Reading side-chain swaps in a minibinder for a TipAS domain

The target is the TipAS antibiotic-recognition domain protein from Terricaulis silvestris.

Target sequence: MSGGQARLMALVEKNYTAEQRQKMQQLPRQEELRINAGWDSLFEDIAKLGPDPDTRSAKAQELGKRAHALLKDFSQGDAGIFTSAVAMNRDIARDPDLARLRGQEYWPFIDKVLTDLKLIDRA

Starting binder: MKMTYEEAKEFAEENFEEAKEFVEDLFRKNGLEPKSDEQILRVARLFFYLIENGLLGKLAAAYESLKNLEAIEEALDKFEEEQ

Predicted structure:
């Protein structure tokens, strides 16, 4: 775990305000575990699309809407935390030392799908 | 890689030099000093567990508890009661 842990903590500090981090305490641990299991299942389904999946297919849109719901659940409906979570995932996806944590290879696909659906802002 | 809370304890113990460096740096950035090797191990265990399981919400909450040593101890006690 050489430098990746410190880098992740720096991203947490960068992407979430202190007030947001305090509100994130309210998310029950079991709910976050359920959300993470949802991400794992989603990543498995994206992997089944093979290399270079079509981001505009009906299946891609279904997968993107699942990602959107997971982000909404994580944010507990707080638009600021939702936006911060998107930024956090973008930062994780571009950091080679953090890729192993959350399916970094799939975030560009998810990002493109959600952006095309206008569910998140363009990077 | 998924890690159980017991595996996180073993990992922190087996890699104590890395755990100590991580915790001391984390505390220093927040104006704190670890009070003991035991506290270092407890904090490292928690953070390594949260990081390795991708519990970013809980990680952010744990980071916020670094405002003082009492808050850290309460967060550790509460998290461990939930195990």
């Amino acid at each position: 775990m050489s430098g990746g842990q410190a880098r992740l903590m720096a991203l947490v500090e960068k992407n979430y305000t202190a007030e947001q981090r305090q509100k994130m305490q309210q998310l029950p641990r079991q709910e976050e575990l359920r959300i993470n299991a949802g991400w794992d299942s989603l990543f498995e389904d994206i992997a089944k699309l093979g290399p270079d999946p079509d981001t505009r297919s009906a299946k891609a849109q279904e997968l993107g809407k699942r990602a959107h719901a997971l982000l909404k659940d994580f944010s507990q409906g707080d638009a600021g935390i939702f936006t911060s979570a998107v930024a956090m995932n973008r930062d994780i996806a571009r950091d080679p030392d953090l890729a192993r944590l959350r399916g970094q290879e799939y975030w560009p696909f998810i990002d493109k799908v959600l952006t095309d659906l206008k569910l998140i802002d363009r990077a | 890689m998924k890690m159980t809370y017991e595996e996180a304890k073993e990992f922190a113990e087996e890699n104590f030099e890395e755990a100590k460096e991580f915790v001391e740096d984390l505390f220093r950035k927040n104006g704190l000093e670890p009070k003991s090797d035991e506290q270092i191990l407890r904090v490292a265990r928690l953070f390594f567990y949260l990081i390795e399981n991708g519990l970013l919400g809980k990680l952010a909450a744990a980071y916020e508890s670094l405002k003082n040593l009492e808050a850290i101890e309460e967060a550790l006690d509460k998290f461990e009661e939930e195990q």

All structures and binding outcomes here are computed predictions, not measurements.

Problem: Binder Ser36, in a loop, has no steady target contact, while loop residue Leu55 rests against target Glu32 and Leu33. What happens to predicted binding with Ser36Asp and Leu55Met?

Solution: It improves greatly, and this variant becomes the parent sequence. Met55 keeps the same partners, Asp36 makes no steady contact, and binder Lys29 gains a salt bridge to target Glu13. Neither swap can be credited alone.

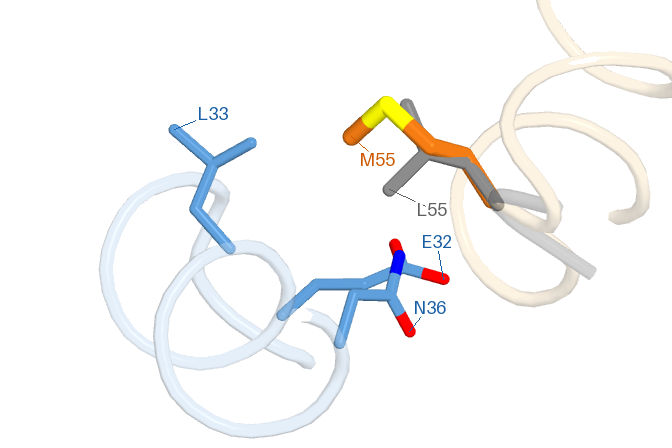
Leu55Met beside target Glu32, Leu33 and Asn36, with the old side chain gray, the new one orange and target residues blue. Only one of the repeated predictions is pictured each time, with dashes for its possible hydrogen bonds; the text counts only contacts that most of the models share.

Problem: Binder Phe48, in helix 3, touches target Gln5. Tyr63, in helix 4, lies against target Met9, Glu13 and Arg21, hydrogen-bonding to Glu13. How would Phe48Leu and Tyr63Lys change engagement with the target?

Solution: Predicted engagement weakens sharply. Leu48 moves to target Met1, while Lys63 forms a salt bridge with Glu13 but loses Arg21. The charge pair may be poor compensation for two aromatic rings.

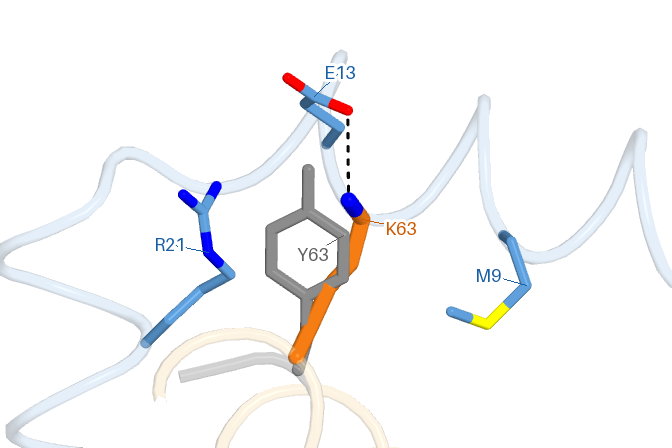
Tyr63Lys with target Met9, Glu13 and Arg21.

Problem: Binder Leu59, in helix 4, sits against target Met9. Good or bad for binding: Leu59Asp?

Solution: Very bad, by prediction, with no reliable placement of the binder. Burying a carboxylate against a greasy surface probably costs too much lost hydration.

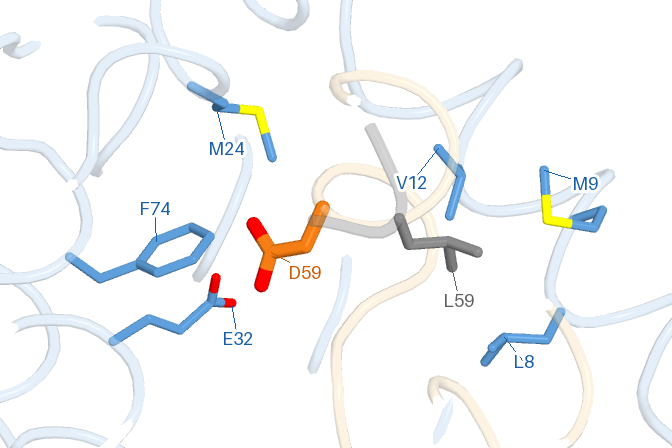
Leu59Asp, laid onto the earlier pose, near target Leu8, Met9 and Val12.

Problem: Binder Lys58, in helix 4, leans on target Arg29 and makes a backbone hydrogen bond to Glu32. The binder's terminal Gln83 grazes Arg29. What's the likely effect of Lys58Phe and Gln83Glu?

Solution: Likely a loss in binding. Phe58 touches both target residues and Glu83 pairs with Arg29, but the bridge from binder Lys29 to target Glu13 disappears, as does binder Met55's contact with Glu32. Those losses may outweigh the gains.

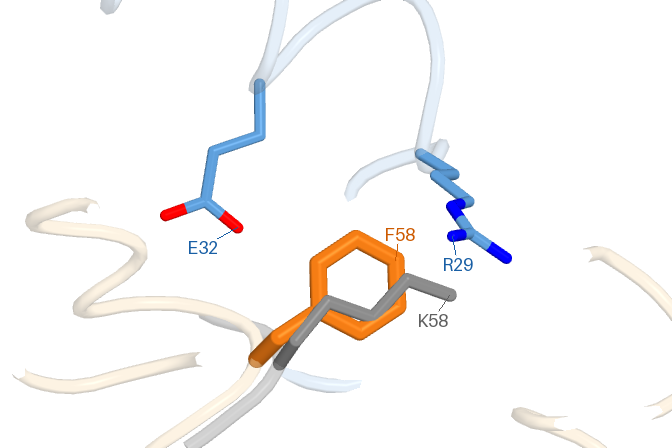
Lys58Phe with target Arg29 and Glu32.

Problem: Binder Ile51, in helix 3, nestles against target Gln5, Leu8 and Met9. Ala61, in helix 4, touches target Gln25, and Glu82, in helix 5, brushes Arg29. What happens to predicted binding with Ile51Leu, Ala61Val and Glu82Gln?

Solution: It gets much weaker, and the docking becomes uncertain. Altered branching at 51 or extra bulk at 61 could spoil a close fit, but the swaps cannot be separated.

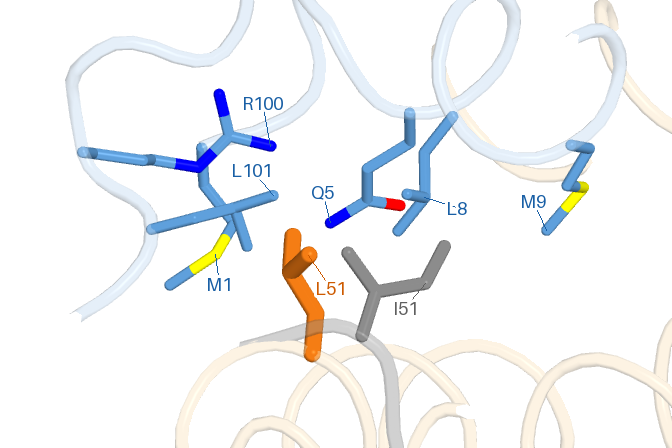
Ile51Leu near target Gln5, Leu8 and Met9.

Problem: In binder helix 4, Leu56 contacts target Phe74 and Met88 and makes a backbone hydrogen bond to Glu32. Tyr63 covers target Met9, Glu13 and Arg21, and Glu64 forms a salt bridge with Arg21. How would Leu56Tyr, Tyr63Pro and Glu64Arg change engagement?

Solution: Predicted engagement collapses, leaving no trustworthy pose. Each swap is suspect: tyrosine adds bulk, proline disrupts helices, and arginine faces a like charge.

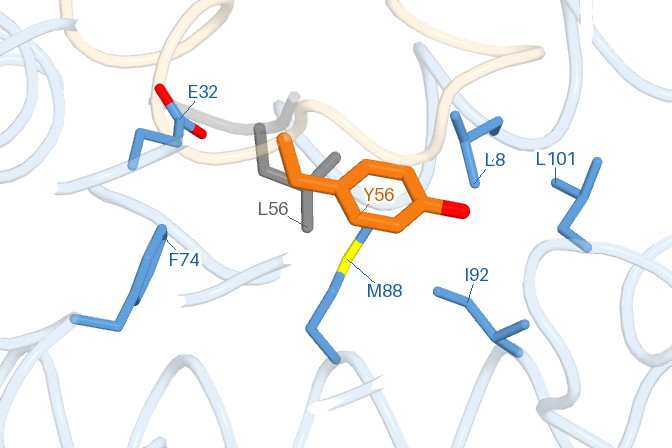
Leu56Tyr, laid onto the earlier pose, near target Glu32, Phe74, Met88 and Ile92.

Problem: Binder Lys58 lies along target Arg29, its backbone bonded to Glu32. Good or bad for binding: Lys58Gln?

Solution: Good, by prediction, and the variant becomes the parent sequence. Gln58 keeps both contacts and hydrogen-bonds to the backbone of target Leu27. In this pose, a neutral amide may sit more comfortably beside Arg29 than a positive charge does.

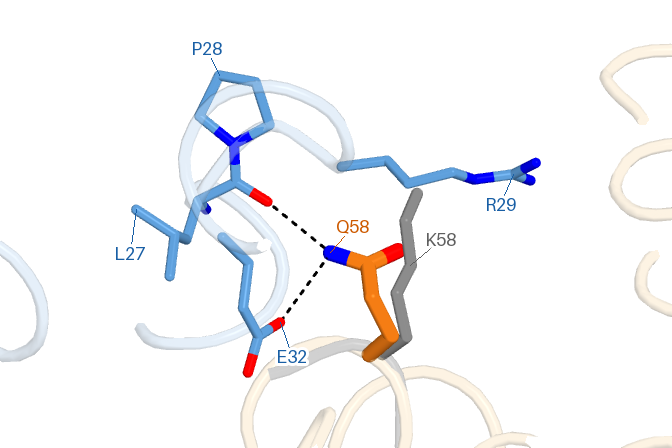
Lys58Gln with target Leu27, Arg29 and Glu32.

Problem: Binder Phe48 rests on target Gln5, while Glu64 touches target Gln22 and pairs with Arg21. What's the likely effect of Phe48Gln and Glu64Ala?

Solution: Likely a loss in binding. Gln48 hydrogen-bonds to Gln5, and Ala64 touches target Arg21 and Gln25, but alanine cannot form the salt bridge. Losing that bridge or the ring at 48 could explain the decline.

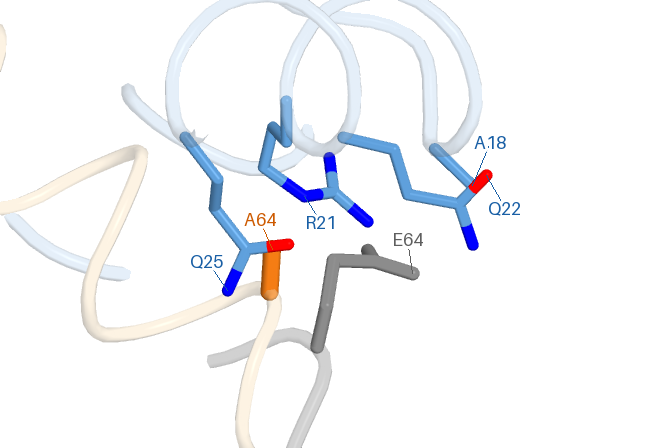
Glu64Ala with target Arg21, Gln22 and Gln25.

Problem: Binder Phe48 still has target Gln5 as its partner. What happens to predicted binding with Phe48Tyr?

Solution: Nothing really; it's roughly unchanged, and the parent sequence stays. Tyr48 keeps Gln5 and also reaches target Met1, so the added hydroxyl seems merely tolerated.

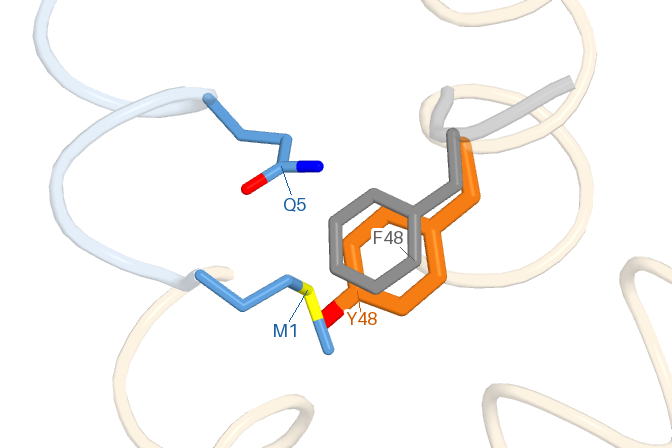
Phe48Tyr with target Met1 and Gln5.

Problem: Binder Leu46, in helix 3, has no steady target contact, and Phe48 touches target Gln5. Gln58 lies on target Arg29 and hydrogen-bonds with Leu27 and Glu32. How would Leu46Phe, Phe48Tyr and Gln58Lys change engagement?

Solution: They strengthen predicted engagement, and all three enter the parent sequence. The pose shifts: Lys58 now forms a salt bridge with Glu32, and binder Leu26 reaches target Met9. Tyr48 stays on Gln5, and Phe46 makes no steady contact. Tyr48 alone changed little and lysine earlier trailed glutamine, so the gain may depend on Phe46 or on the combination.

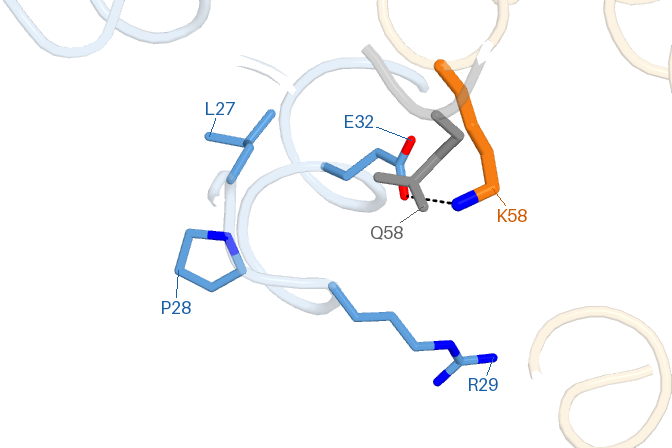
Gln58Lys with target Leu27, Arg29 and Glu32.

Problem: Binder Glu52, in helix 3, grazes target Arg102. Ala61 sits against target Gln25, with a backbone hydrogen bond. Good or bad for binding: Glu52Asp and Ala61Tyr?

Solution: Bad, by prediction. Asp52 has no steady partner, while Tyr61 spreads over target Gln22, Met24 and Gln25. The pose shifts, and binder Phe22 loses target Ala6, perhaps because the large ring displaces the binder.

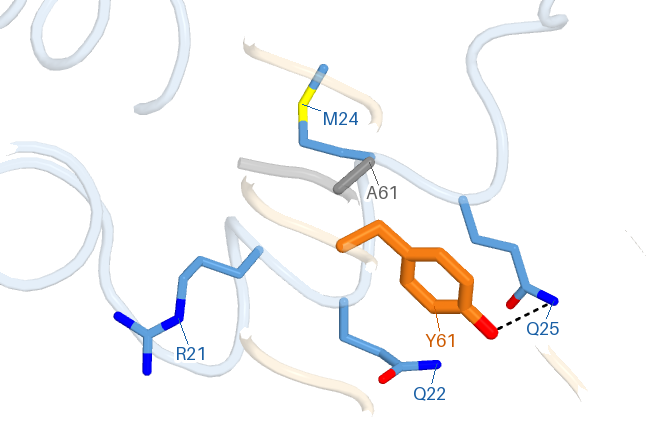
Ala61Tyr with target Gln22, Met24 and Gln25.

Problem: Binder Lys29, in helix 2, only skims target Glu13, while Tyr63 spans target Met9, Val12, Glu13 and Arg21. What's the likely effect of Lys29Tyr and Tyr63Gln?

Solution: Likely a loss in binding. Tyr29 hydrogen-bonds to Glu13 and Gln63 to the backbone of Met9, but position 63 gives up Glu13 and Arg21. Binder Lys2 also loses its salt bridge to target Asp40. Glutamine may cover this patch less well than a ring.

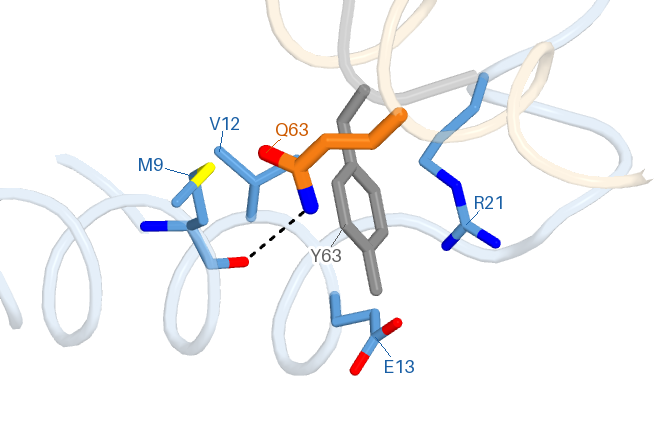
Tyr63Gln with target Met9, Val12, Glu13 and Arg21.

Problem: Binder Phe11, in helix 1, has no steady target contact. Tyr63 covers the patch around target Val12, and Glu82 forms a salt bridge with target Arg29. What happens to predicted binding with Phe11Asn, Tyr63Gln and Glu82Tyr?

Solution: It gets much weaker. Gln63 hydrogen-bonds to target Glu13 but again misses Arg21. Tyr82 touches Arg29 without pairing charges, and binder Lys58 now lies near that positive residue. Asn11 stays clear of the target, though it might loosen the binder's fold.

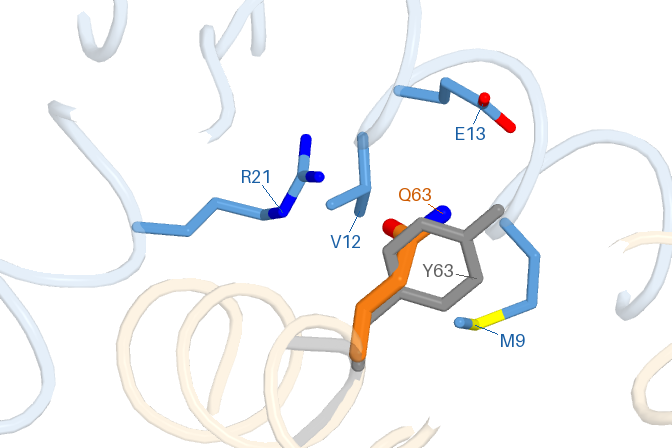
Tyr63Gln among target Met9, Val12, Glu13 and Arg21.

Problem: Binder Lys58 pairs with target Glu32, and Leu59 fits against target Leu8, Met9 and Val12. How would Lys58Met and Leu59Phe change engagement?

Solution: They weaken predicted engagement greatly. Met58 touches Glu32 without a salt bridge. Phe59 keeps leucine's partners, but binder Leu56 loses target Ile92 and binder Ala60 loses target Tyr16, hinting that the ring may wedge helix 4 outward.

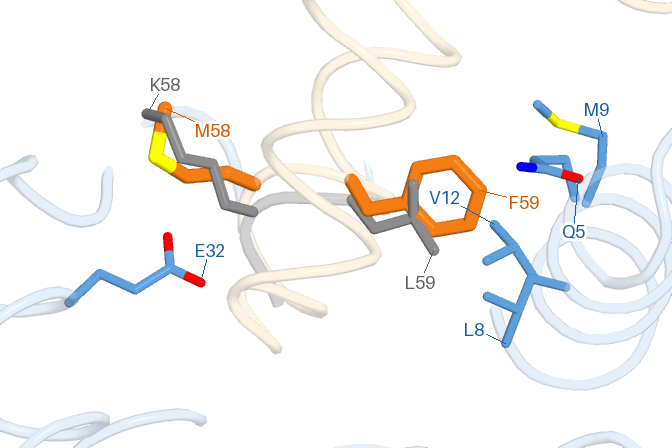
Leu59Phe and Lys58Met with target Leu8, Met9, Val12 and Glu32.

Problem: In binder helix 4, Gly57 makes faint contact with target Met24 and Phe74, Lys58 pairs with target Glu32, and Ala61 meets target Gln25. Good or bad for binding: Gly57Trp, Lys58Asn and Ala61Thr?

Solution: Bad, by prediction. Trp57 reaches target Met24, Leu27, Glu32 and Phe74, and Thr61 adds Met24, while Asn58 trades the salt bridge for a hydrogen bond. The lost charge pair or crowding may offset the added surface.

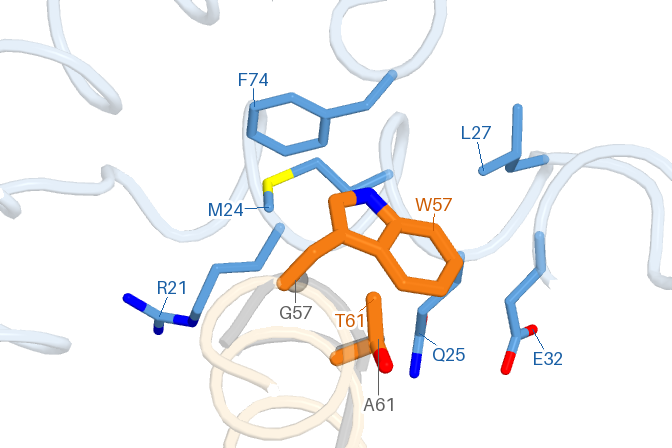
Gly57Trp and Ala61Thr with target Met24, Gln25, Leu27, Glu32 and Phe74.

Problem: Binder Glu21, in helix 2, has no lasting contact with the target. What's the likely effect of Glu21Lys?

Solution: Likely no real change in binding, and the swap is not kept. Lys21 finds no partner either, which probably explains why the charge matters little.

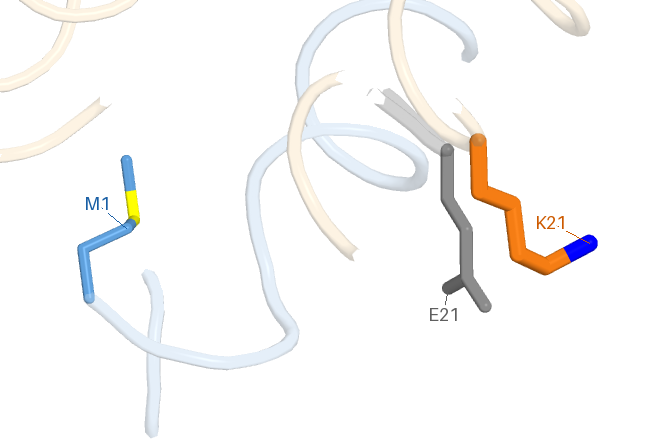
Glu21Lys with target Met1.

Problem: Binder Glu64 lies against target Arg21, Gln22 and Gln25, with a salt bridge to Arg21 and a hydrogen bond to Gln22. What happens to predicted binding with Glu64Arg?

Solution: It gets far weaker, and no dependable pose emerges. This swap alone is enough, probably because attraction to Arg21 turns into repulsion.

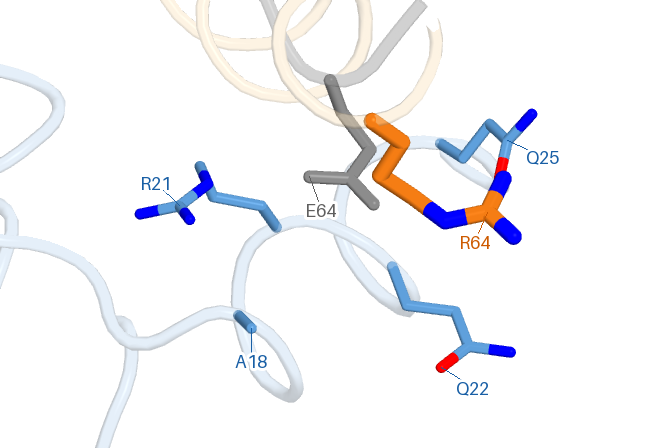
Glu64Arg with target Arg21, Gln22 and Gln25.

Problem: Binder Glu18, in helix 2, brushes target Met1 and Ser2. In helix 4, Ala60 tucks against target Tyr16, Arg21 and Met24, and Ala61 against Gln25. How would Glu18Gln, Ala60Ser and Ala61Leu change engagement?

Solution: Predicted engagement falls steeply. Gln18 has no steady partner, Ser60 keeps only a hydrogen bond to Arg21, and Leu61 loses the backbone bond to Gln25. The pose shifts, pulling binder Phe22 off target Ala6 and Met9. Polarity at 60 or bulk at 61 may be responsible.

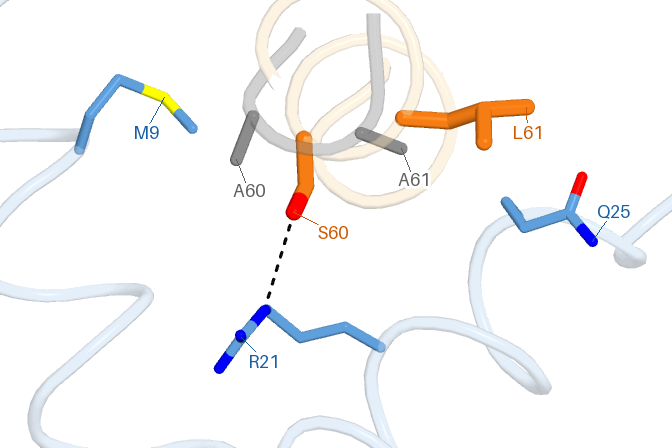
Ala60Ser and Ala61Leu, with the old binder laid onto the new pose, near target Met9, Arg21 and Gln25.

The best design carries Ser36Asp, Leu46Phe, Phe48Tyr and Leu55Met, with Lys58 restored. Its modelled interface is confident, and its predicted binding is far better than that of the start.

Final binder: MKMTYEEAKEFAEENFEEAKEFVEDLFRKNGLEPKDDEQILRVARFFYYLIENGMLGKLAAAYESLKNLEAIEEALDKFEEEQ

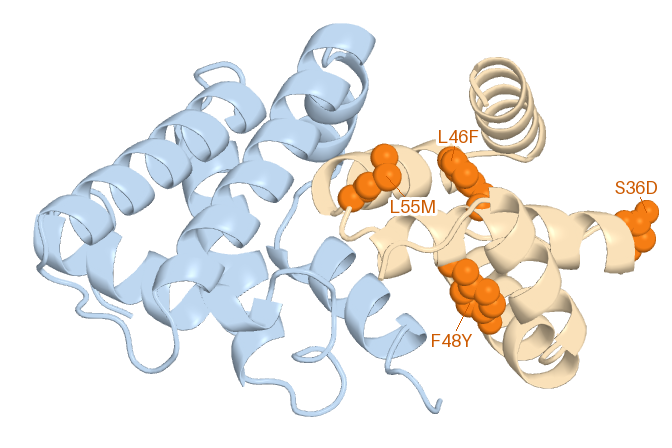
The whole final complex, with the target pale blue, the binder pale orange and side chains that differ from the start as orange spheres.

The predictions favor a hydrophobic center over the target's Gln5, Leu8, Met9 and Val12, supplied by binder Phe22, Leu26, Phe47, Ile51, Leu56 and Leu59, with tyrosine at 63 and either phenylalanine or tyrosine at 48. Around it they favor matched charges, above all binder Glu64 facing target Arg21. Binder Glu82 pairs with target Arg29 and Lys2 with Asp40. Position 58 seems to depend on the pose, favoring glutamine beside target Arg29 or lysine paired with Glu32. Small residues appear to suit binder positions 57, 60 and 61, although these were changed only alongside other swaps.

The clearest things to avoid are a negative charge at binder position 59 and a positive one at 64. The predictions also disfavor variants that remove the ring at 63 or add bulk along helix 4, even when the new side chain touches more of the target.